The binder studied here, a 120-residue nanobody, covers a surface of helices, strands and loops on a glyoxalase/bleomycin resistance protein/dioxygenase from Thermomonosporaceae. The surface is rich in charged side chains, with small nonpolar patches between them. All structures and effects described here are computed, and none is measured.

Target sequence: MTSEIRRTFYPLIATADPDRSMEWLEKAFGFVPREVYRDDSGKIVHAEMGYDTGLFMFGSGVKAKAAVYVAIDDPDAHHDRAKAAGAEIFRELADTDYGSRDYAARDLDGNEWYFGTYRP

Starting nanobody: QVQLQESGGGSVQAGGSLRLSCVASGSGLNIGNMDWYRQAPGKQRELVAGITRSGLTVYGDFVKGRFTISRDNAKNTVYLQMDSLKPEDTAVYYCAALDARGYDYTKTYWGHGTQVTVSS

Here is the predicted structure of the unmutated complex.
């Protein structure tokens, strides 16, 4: 059995509408819903999404836009899906000087997501 | 491990139709996004269509309403209905599936491809 992996840093992602954000982020970037807690009216009060070993949360009342680097294995396919979903590509897919193939896109709320093959 | 098997490829005259299927198999399946890509000889692989677990779809620009992606979650199967086929649609079509098992693991798996040939 594998040991449980504990994380220490968890990005807080700004969202105006967590339900819409979760659907769009899955469609565009392949992030997967993890925990979703709702109040009695059905409004999300806490939500988490994952990708590979990463996990992030939606921050209630967070105004600052996030910038998150996400290591991925196939940036070309990832980029094609993001573009088809209407993501704003603000850094075109390309090889970098440090041996990474990267692109960057904004989500619906203006958070910046940097995707690349470099793994720190 | 997830295995993907495409079927439904073949030869057709321009203006014709084909329906592709791709079934995912393996133990402990938790399939997220499912996509179709294509690659013609000497060209880069490109997204044809993608669909989330909940049924949200994306399409490559060249599709222009001619293809329809759908899925049957109970069978872990994705379909691509291709109508109004053109010679430029000739390619090997690949199924891709996002395996979203657990909180600490997300991986994309690729099928072996099925040939589609459209003659004028």
């Amino acid at each position: 059995m594998t040991s449980e992996i504990r994380r220490t840093f968890y990005p807080l992602i700004a969202t105006a509408d967590p339900d819409r954000s979760m659907e769009w982020l899955e469609k565009a970037f392949g992030f997967v819903p993890r925990e979703v807690y709702r109040d009695d009216s059905g409004k999300i009060v806490h939500a988490e999404m994952g990708y590979d070993t990463g996990l992030f949360m939606f921050g209630s009342g967070v105004k600052a836009k996030a910038a998150v680097y996400v290591a991925i294995d196939d940036p070309d396919a990832h980029h094609d899906r993001a573009k088809a979903a209407g993501a704003e590509i603000f850094r075109e897919l390309a090889d970098t000087d440090y041996g990474s193939r990267d692109y960057a896109a904004r989500d619906l709320d203006g958070n910046e997501w940097y995707f690349g093959t470099y793994r720190p | 491990q997830v295995q993907l098997q495409e079927s439904g490829g073949g030869s057709v005259q321009a203006g014709g139709s084909l329906r592709l299927s791709c079934v995912a198999s393996g133990s402990g399946l938790n399939i997220g996004n499912m996509d179709w890509y294509r690659q013609a000889p000497g060209k880069q692989r490109e997204l044809v269509a993608g669909i989330t677990r909940s049924g949200l779809t994306v399409y490559g620009d060249f599709v222009k309403g001619r293809f329809t992606i759908s899925r049957d979650n109970a069978k872990n199967t994705v379909y691509l209905q291709m109508d109004s086929l053109k010679p430029e649609d000739t390619a090997v079509y690949y199924c891709a599936a996002l395996d979203a098992r657990g909180y600490d693991y997300t991986k994309t798996y690729w099928g072996h491809g099925t040939q589609v040939t459209v003659s004028s």

Numbering runs sequentially along each chain, without an antibody numbering scheme.

In the starting model, the nanobody's CDR1 loop meets target Glu26 and Arg81, and CDR2 lies over target Glu23, Glu26, Lys27, Ala84 and Ala85. CDR3 reaches target Arg7, Gly30, Val32, Arg34, Glu35, Tyr51 and Asp52. The framework takes part too: binder Arg45 forms a salt bridge with target Asp74, binder Tyr37 and Trp110 rest on target Ala77, and binder Leu47 lies against target Asp80.

Each step mutates the template, meaning the best design so far, and is compared with it.

## Step 1: T57S, V58I, T106P

With T57S, V58I and T106P, predicted affinity stands below the template's. Binder Thr57 only grazes the target, but Val58 nestles against target Lys27, Ala84 and Ala85, and Thr106 hydrogen-bonds to the backbone of target Asp52. Proline cannot donate that bond, which may matter. The variant has no reliable placement, so its contacts are unknown.

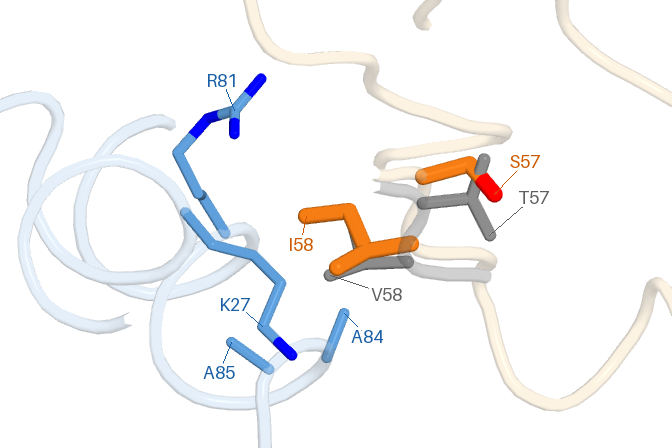
V58I and T57S with target Lys27, Arg81, Ala84 and Ala85, showing old side chains in gray, new ones in orange and target residues in blue. Throughout, dashed lines are the polar contacts of just the one model drawn; a bond that most other predictions lack is treated as absent in the text.

## Step 2: D35E

The predicted effect of D35E is strongly unfavorable for binding. In CDR1, Asp35 forms a salt bridge with target Arg81. Glutamate keeps the charge and adds one methylene group, yet the complex can no longer be modelled with confidence. This suggests that the pairing depends on reach as well as charge.

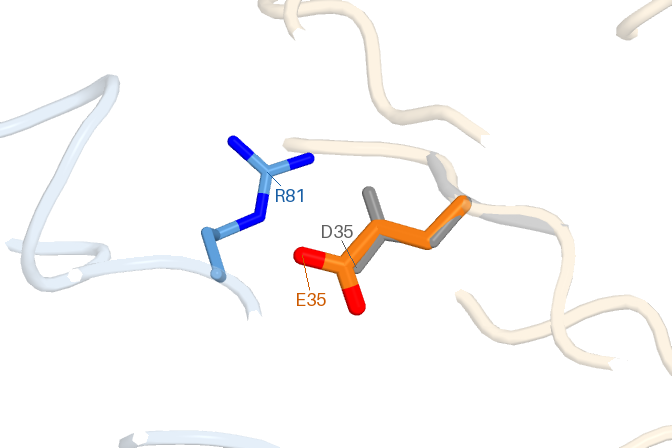
D35E and target Arg81, with the variant laid onto the template's pose.

## Step 3: N33S, Y59I, T106S

The N33S, Y59I, T106S variant is expected to bind far less tightly than the template. Binder Asn33 hydrogen-bonds to the backbone of target Glu26 and leans on target Arg81, and serine may be too short for both jobs. Binder Thr106 loses a methyl group near target Tyr51, while binder Tyr59 makes little contact to begin with. No dependable pose emerges to separate these effects.

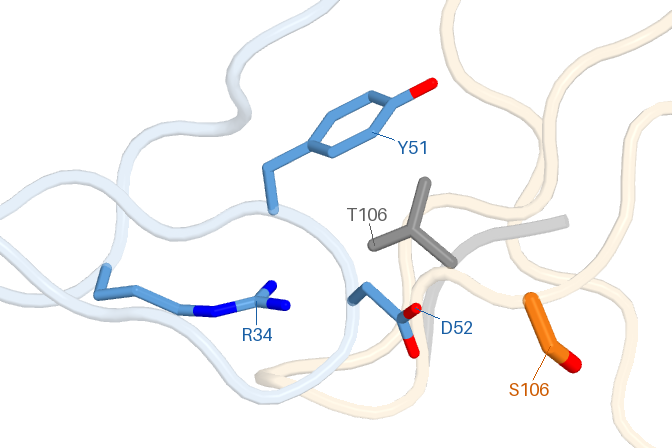
T106S near target Arg34, Tyr51 and Asp52, with the variant laid onto the template's pose.

## Step 4: T57S

After T57S alone, computed affinity stays about level with the template's. Threonine and serine both just brush target Lys27, so the methyl group on this CDR2 residue seems to contribute little. The loss in step 1 therefore probably involves V58I, T106P or both. The template keeps Thr57.

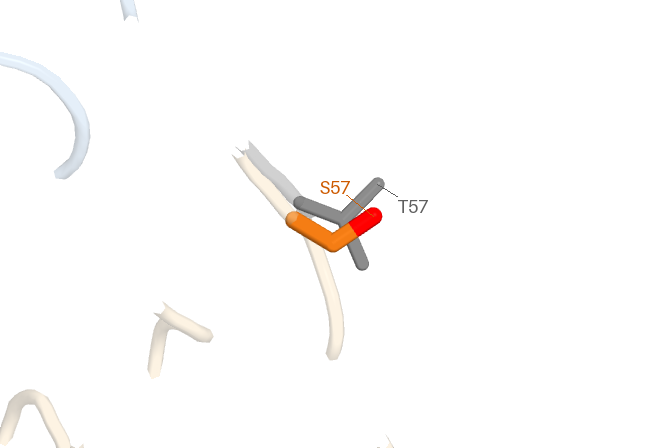
T57S, with no target residue close enough to be drawn.

## Step 5: N33I, I51V, G102H

Together, N33I, I51V and G102H are predicted to be highly unfavorable for binding. Isoleucine at binder position 33 has no polar group to offer the backbone of target Glu26. Binder Ile51 scarcely meets target Arg81, and Gly102 in CDR3 bonds to target Arg34 through its backbone. The lost amide is one plausible cause, but the variant's position is uncertain.

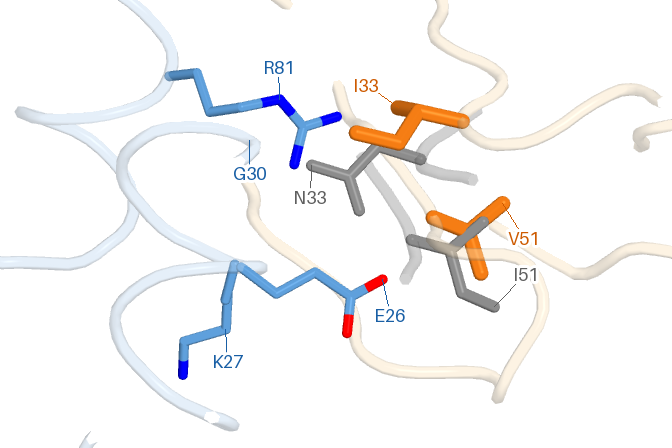
N33I and I51V with target Glu26, Lys27, Gly30 and Arg81.

## Step 6: L56I, V58F, Y59A

The L56I, V58F, Y59A variant should, by prediction, bind much more weakly than the template. All three mutations lie in CDR2. Binder Leu56 rests on target Glu23, and isoleucine is no more polar. Phenylalanine may be too large for the spot that binder Val58 fills beside target Ala84 and Ala85, although there is no trustworthy pose to check this against.

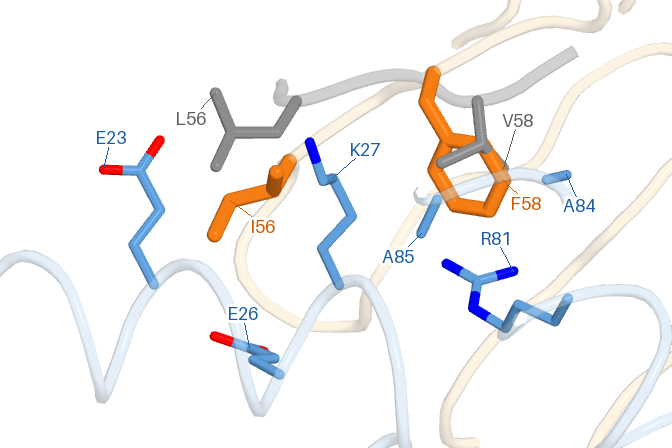
V58F and L56I with target Glu23, Glu26, Lys27, Arg81, Ala84 and Ala85.

## Step 7: G32H, S54R, L56N

With G32H, S54R and L56N, predicted affinity stands far above the template's. Binder Gly32 has no steady contact, whereas His32 hydrogen-bonds to target Glu26 and packs against target Val32. Binder Asn56 keeps leucine's contact with target Glu23 and adds a hydrogen bond. Both offer a donor to an acidic residue, a likely source of the gain. Like the serine it replaces, binder Arg54 finds no lasting partner.

CDR3 contacts shift as well. Binder Asp104 gains hydrogen bonds with target Ile5 and Arg7, and binder Tyr105 gains one with target Arg34. Binder Tyr103 gives up its bond to target Arg7, and binder Thr106 leaves target Tyr51. No single mutation can take the credit, and all three enter the new template.

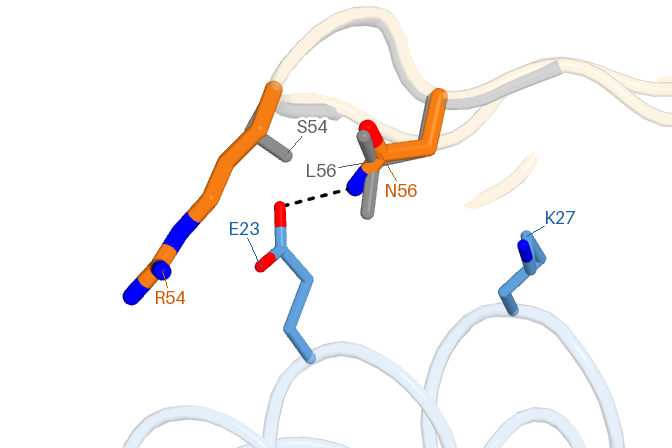
L56N and S54R with target Glu23 and Lys27.

## Step 8: V58W, G102Y, D104K

The computed effect of V58W, G102Y and D104K is a large loss of binding. Binder Asp104 hydrogen-bonds to target Ser3 and to the backbone of target Glu4 and Ile5. Lysine turns this short acceptor into a long, positive donor. Tryptophan and tyrosine add considerable bulk at the other two positions. Any of these could contribute, and the model settles on no clear arrangement.

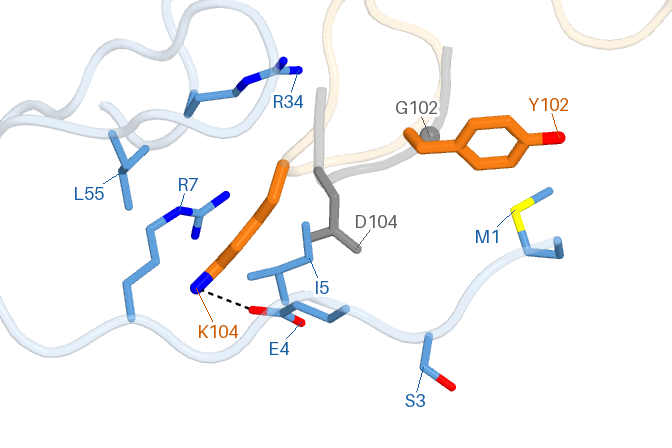
D104K and G102Y with target Met1, Ser3, Glu4, Ile5, Arg7, Arg34 and Leu55.

## Step 9: V58A, Y103Q, Y105P

The V58A, Y103Q, Y105P variant is expected to hold the target far less tightly than the template does. Alanine trims binder Val58, which now also touches target Arg81. The other mutations remove two CDR3 rings: Tyr103 bonds to target Glu35, and Tyr105 lies on target Asp52 and Thr53. Lost packing could explain the result, but the variant cannot be positioned reliably.

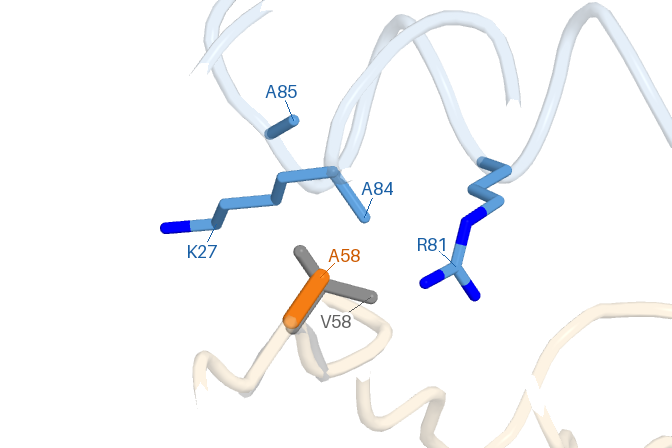
V58A with target Lys27, Arg81, Ala84 and Ala85.

## Step 10: G50D, T52S, D104S

After G50D, T52S and D104S, modelled affinity falls far below the template's. Binder Gly50 lightly touches target Arg81 and may leave little room for aspartate, despite the attractive charge. Binder Thr52 loses a methyl group beside target Glu26 and Lys27, and serine at 104 may not reproduce aspartate's hydrogen bonds. These remain inferences, since the pose is unresolved.

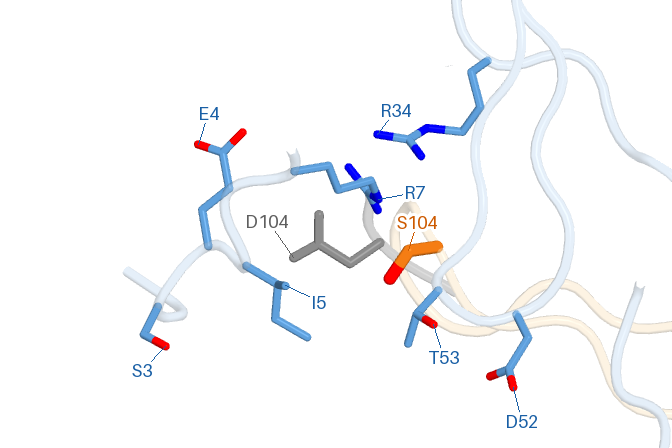
D104S with target Ser3, Glu4, Ile5, Arg7, Arg34, Asp52 and Thr53.

## Step 11: T52S

On its own, T52S is predicted to be unfavorable for binding. Binder Thr52 packs against target Glu26 and Lys27, while serine loses both contacts and only skims target Arg81. Compare step 4, where the same substitution is neutral at a position that hardly meets the target. Here the methyl group appears to supply useful packing.

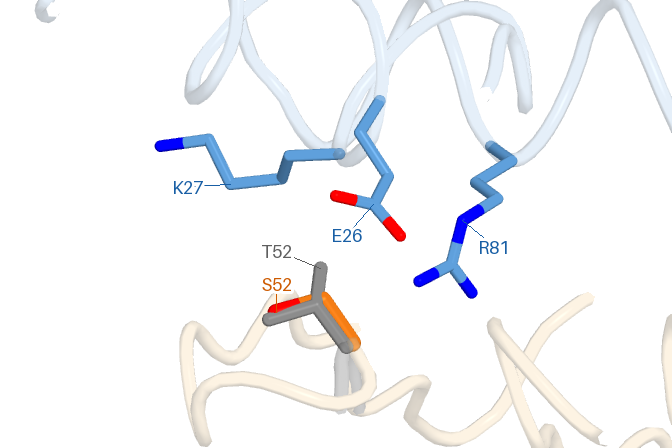
T52S with target Glu26, Lys27 and Arg81.

## Step 12: N33P

The N33P variant is predicted to bind far less tightly than the template, and it has no credible pose. Proline removes the amide that binder Asn33 presents to the backbone of target Glu26, and it may also distort CDR1. As a single mutation, it shows that a change at position 33 is enough to upset the modelled complex.

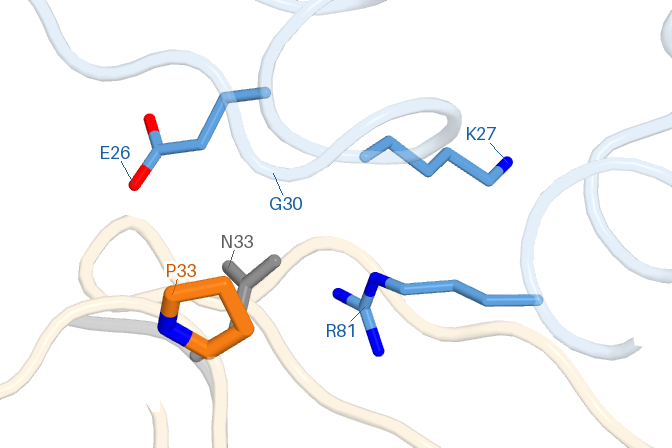
N33P with target Glu26, Lys27, Gly30 and Arg81.

## Step 13: T52E, N56D, Y59G

With T52E, N56D and Y59G, expected affinity stands well below the template's, by a large margin. Two negative charges arrive in CDR2, at positions that face target Glu26 and Glu23. Aspartate also lacks the donor group of binder Asn56, and glycine at 59 may loosen the local fold. Repulsion is a reasonable reading, though no firm pose supports it.

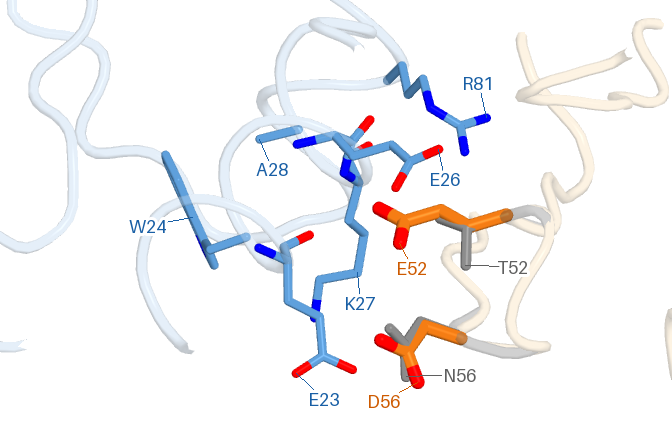
T52E and N56D near target Glu23, Glu26, Lys27 and Arg81, with the variant laid onto the template's pose.

## Step 14: G102N, D104N, T106L

The combination of G102N, D104N and T106L has an unfavorable predicted effect on binding. Binder Asn102 loses glycine's backbone bond to target Arg34 and just grazes target Thr2. Binder Asn104 retains contact with target Ile5 but none of aspartate's hydrogen bonds. Binder Leu106 lies against target Val32, Tyr51 and Asp52, without threonine's two bonds to the Asp52 backbone. Binder Tyr105 also lets go of target Arg34. The added packing apparently cannot make up for this thinned polar network.

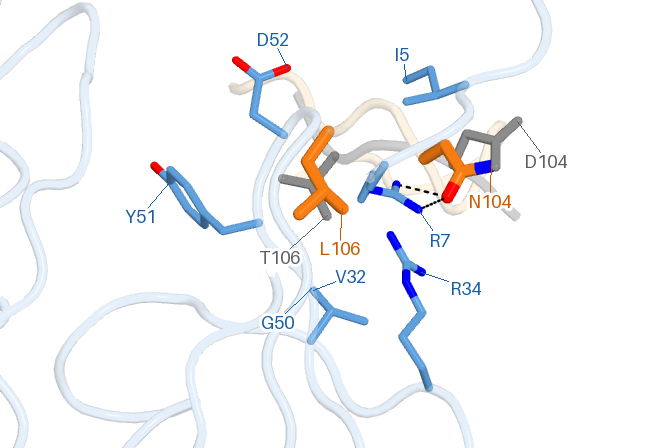
D104N and T106L with target Ile5, Arg7, Val32, Arg34, Tyr51 and Asp52.

## Step 15: H32N, N33Q, V58Y

The H32N, N33Q, V58Y variant is expected to bind much more weakly than the template. Asparagine removes the ring of binder His32, which meets target Glu26 and Val32. Glutamine keeps the amide at binder position 33 but moves it outward, and tyrosine may crowd target Ala84 and Ala85. With the pose in doubt, the cause cannot be narrowed further.

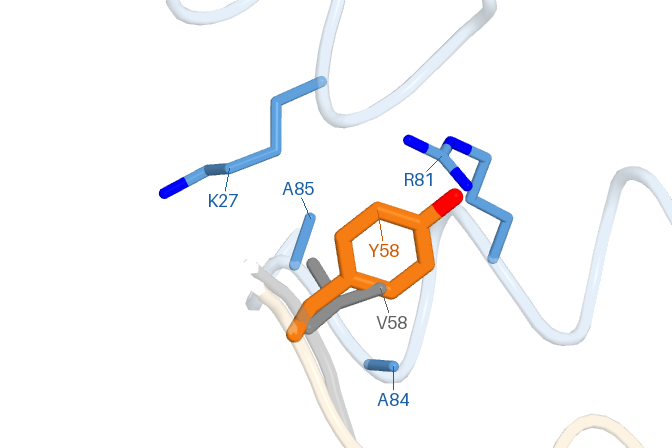
V58Y near target Lys27, Arg81, Ala84 and Ala85, with the variant laid onto the template's pose.

## Step 16: N33E

After N33E, computed affinity lies far beneath the template's, and the placement becomes unreliable. Glutamate might seem a good partner for target Arg81. However, it is longer than binder Asn33, cannot donate a hydrogen bond to the backbone of target Glu26, and brings a like charge near that residue. The site seems to prefer a short, neutral amide.

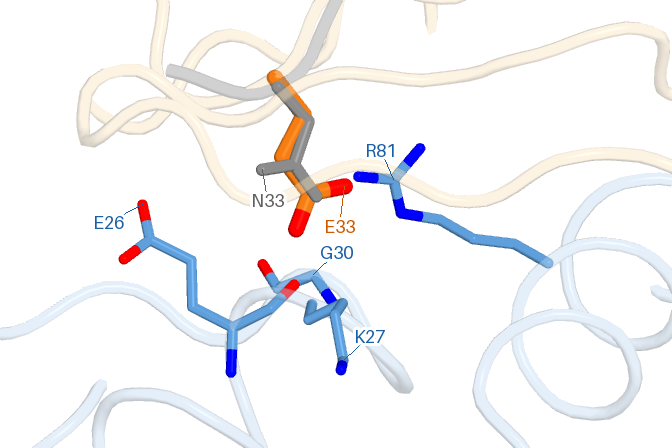
N33E near target Glu26, Lys27, Gly30 and Arg81, with the variant laid onto the template's pose.

## Step 17: N33Y, N56K, Y103Q

Prediction rates N33Y, N56K and Y103Q as strongly unfavorable for binding. Lysine at binder position 56 could in principle pair with target Glu23. It arrives, though, with a bulky replacement for binder Asn33 and the loss of the Tyr103 ring beside target Glu35. The model finds no convincing pose, and lysine's own effect remains unknown.

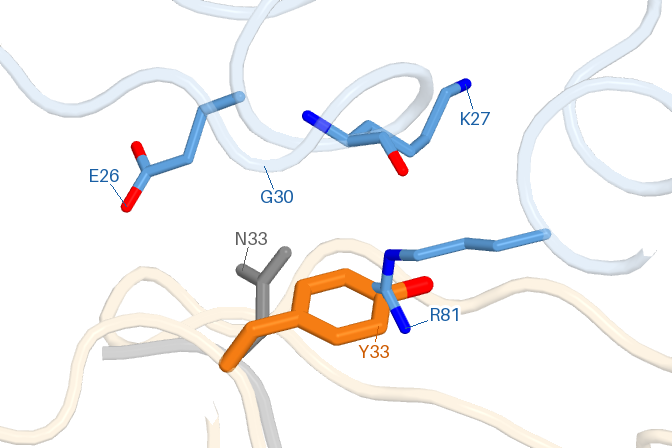
N33Y near target Glu26, Lys27, Gly30 and Arg81, with the variant laid onto the template's pose.

## Step 18: G102N

The G102N variant is predicted to bind more tightly than the template. Binder Gly102 makes a backbone hydrogen bond to target Arg34, whereas Asn102 only brushes that residue, and binder Tyr105 loses its bond to it too. These contacts do not explain the gain. The result does suggest that the loss in step 14 involves D104N, T106L or both. G102N is carried forward.

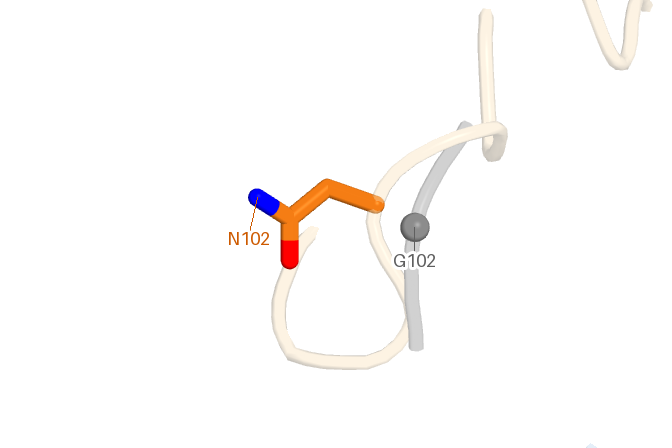
G102N, with no target residue close enough to be drawn.

## The resulting design

The best design overall carries G32H, S54R, L56N and G102N. Its interface is modelled with confidence, and its predicted binding is far stronger than that of the starting nanobody.

Final nanobody: QVQLQESGGGSVQAGGSLRLSCVASGSGLNIHNMDWYRQAPGKQRELVAGITRRGNTVYGDFVKGRFTISRDNAKNTVYLQMDSLKPEDTAVYYCAALDARNYDYTKTYWGHGTQVTVSS

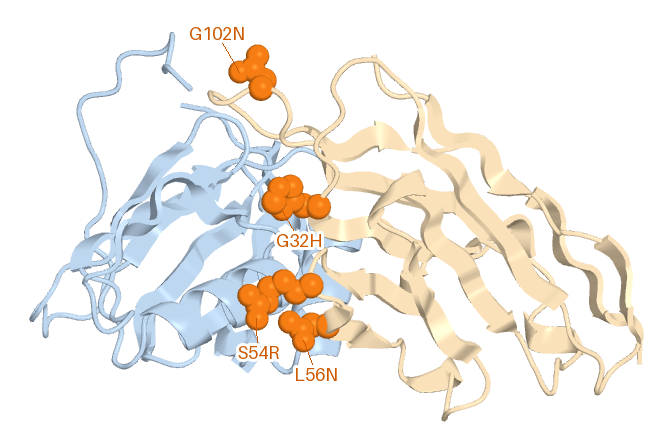
The whole final complex, with the target in pale blue, the binder in pale orange and side chains that differ from the start as orange spheres.

## What this target wants

The predictions favor a precise fit around target Arg81 and Glu26. Single mutations give the clearest evidence: aspartate at binder position 35 for the salt bridge, asparagine at 33 for the backbone hydrogen bond, and threonine at 52 for packing. Even close relatives, Glu35 and Ser52 in the binder, fall short.

They also favor hydrogen-bond donors facing target Glu26 and Glu23, as binder His32 and Asn56 provide, although these are introduced only together with Arg54. In CDR3 they favor Asn102, along with Tyr103 against target Glu35, Asp104 along the target's N-terminal segment and Thr106 at the backbone of target Asp52. Evidence for the last three comes from combined mutations, as it does for compact Val58 over target Ala84 and Ala85. The framework contacts of binder Tyr37, Arg45, Leu47 and Trp110 persist but are untested.

The predictions argue against replacing binder Asn33 or lengthening Asp35 and, more tentatively, against resizing Val58, placing acids opposite target Glu23 and Glu26, or giving up the hydrogen bonds of binder Asp104 and Thr106.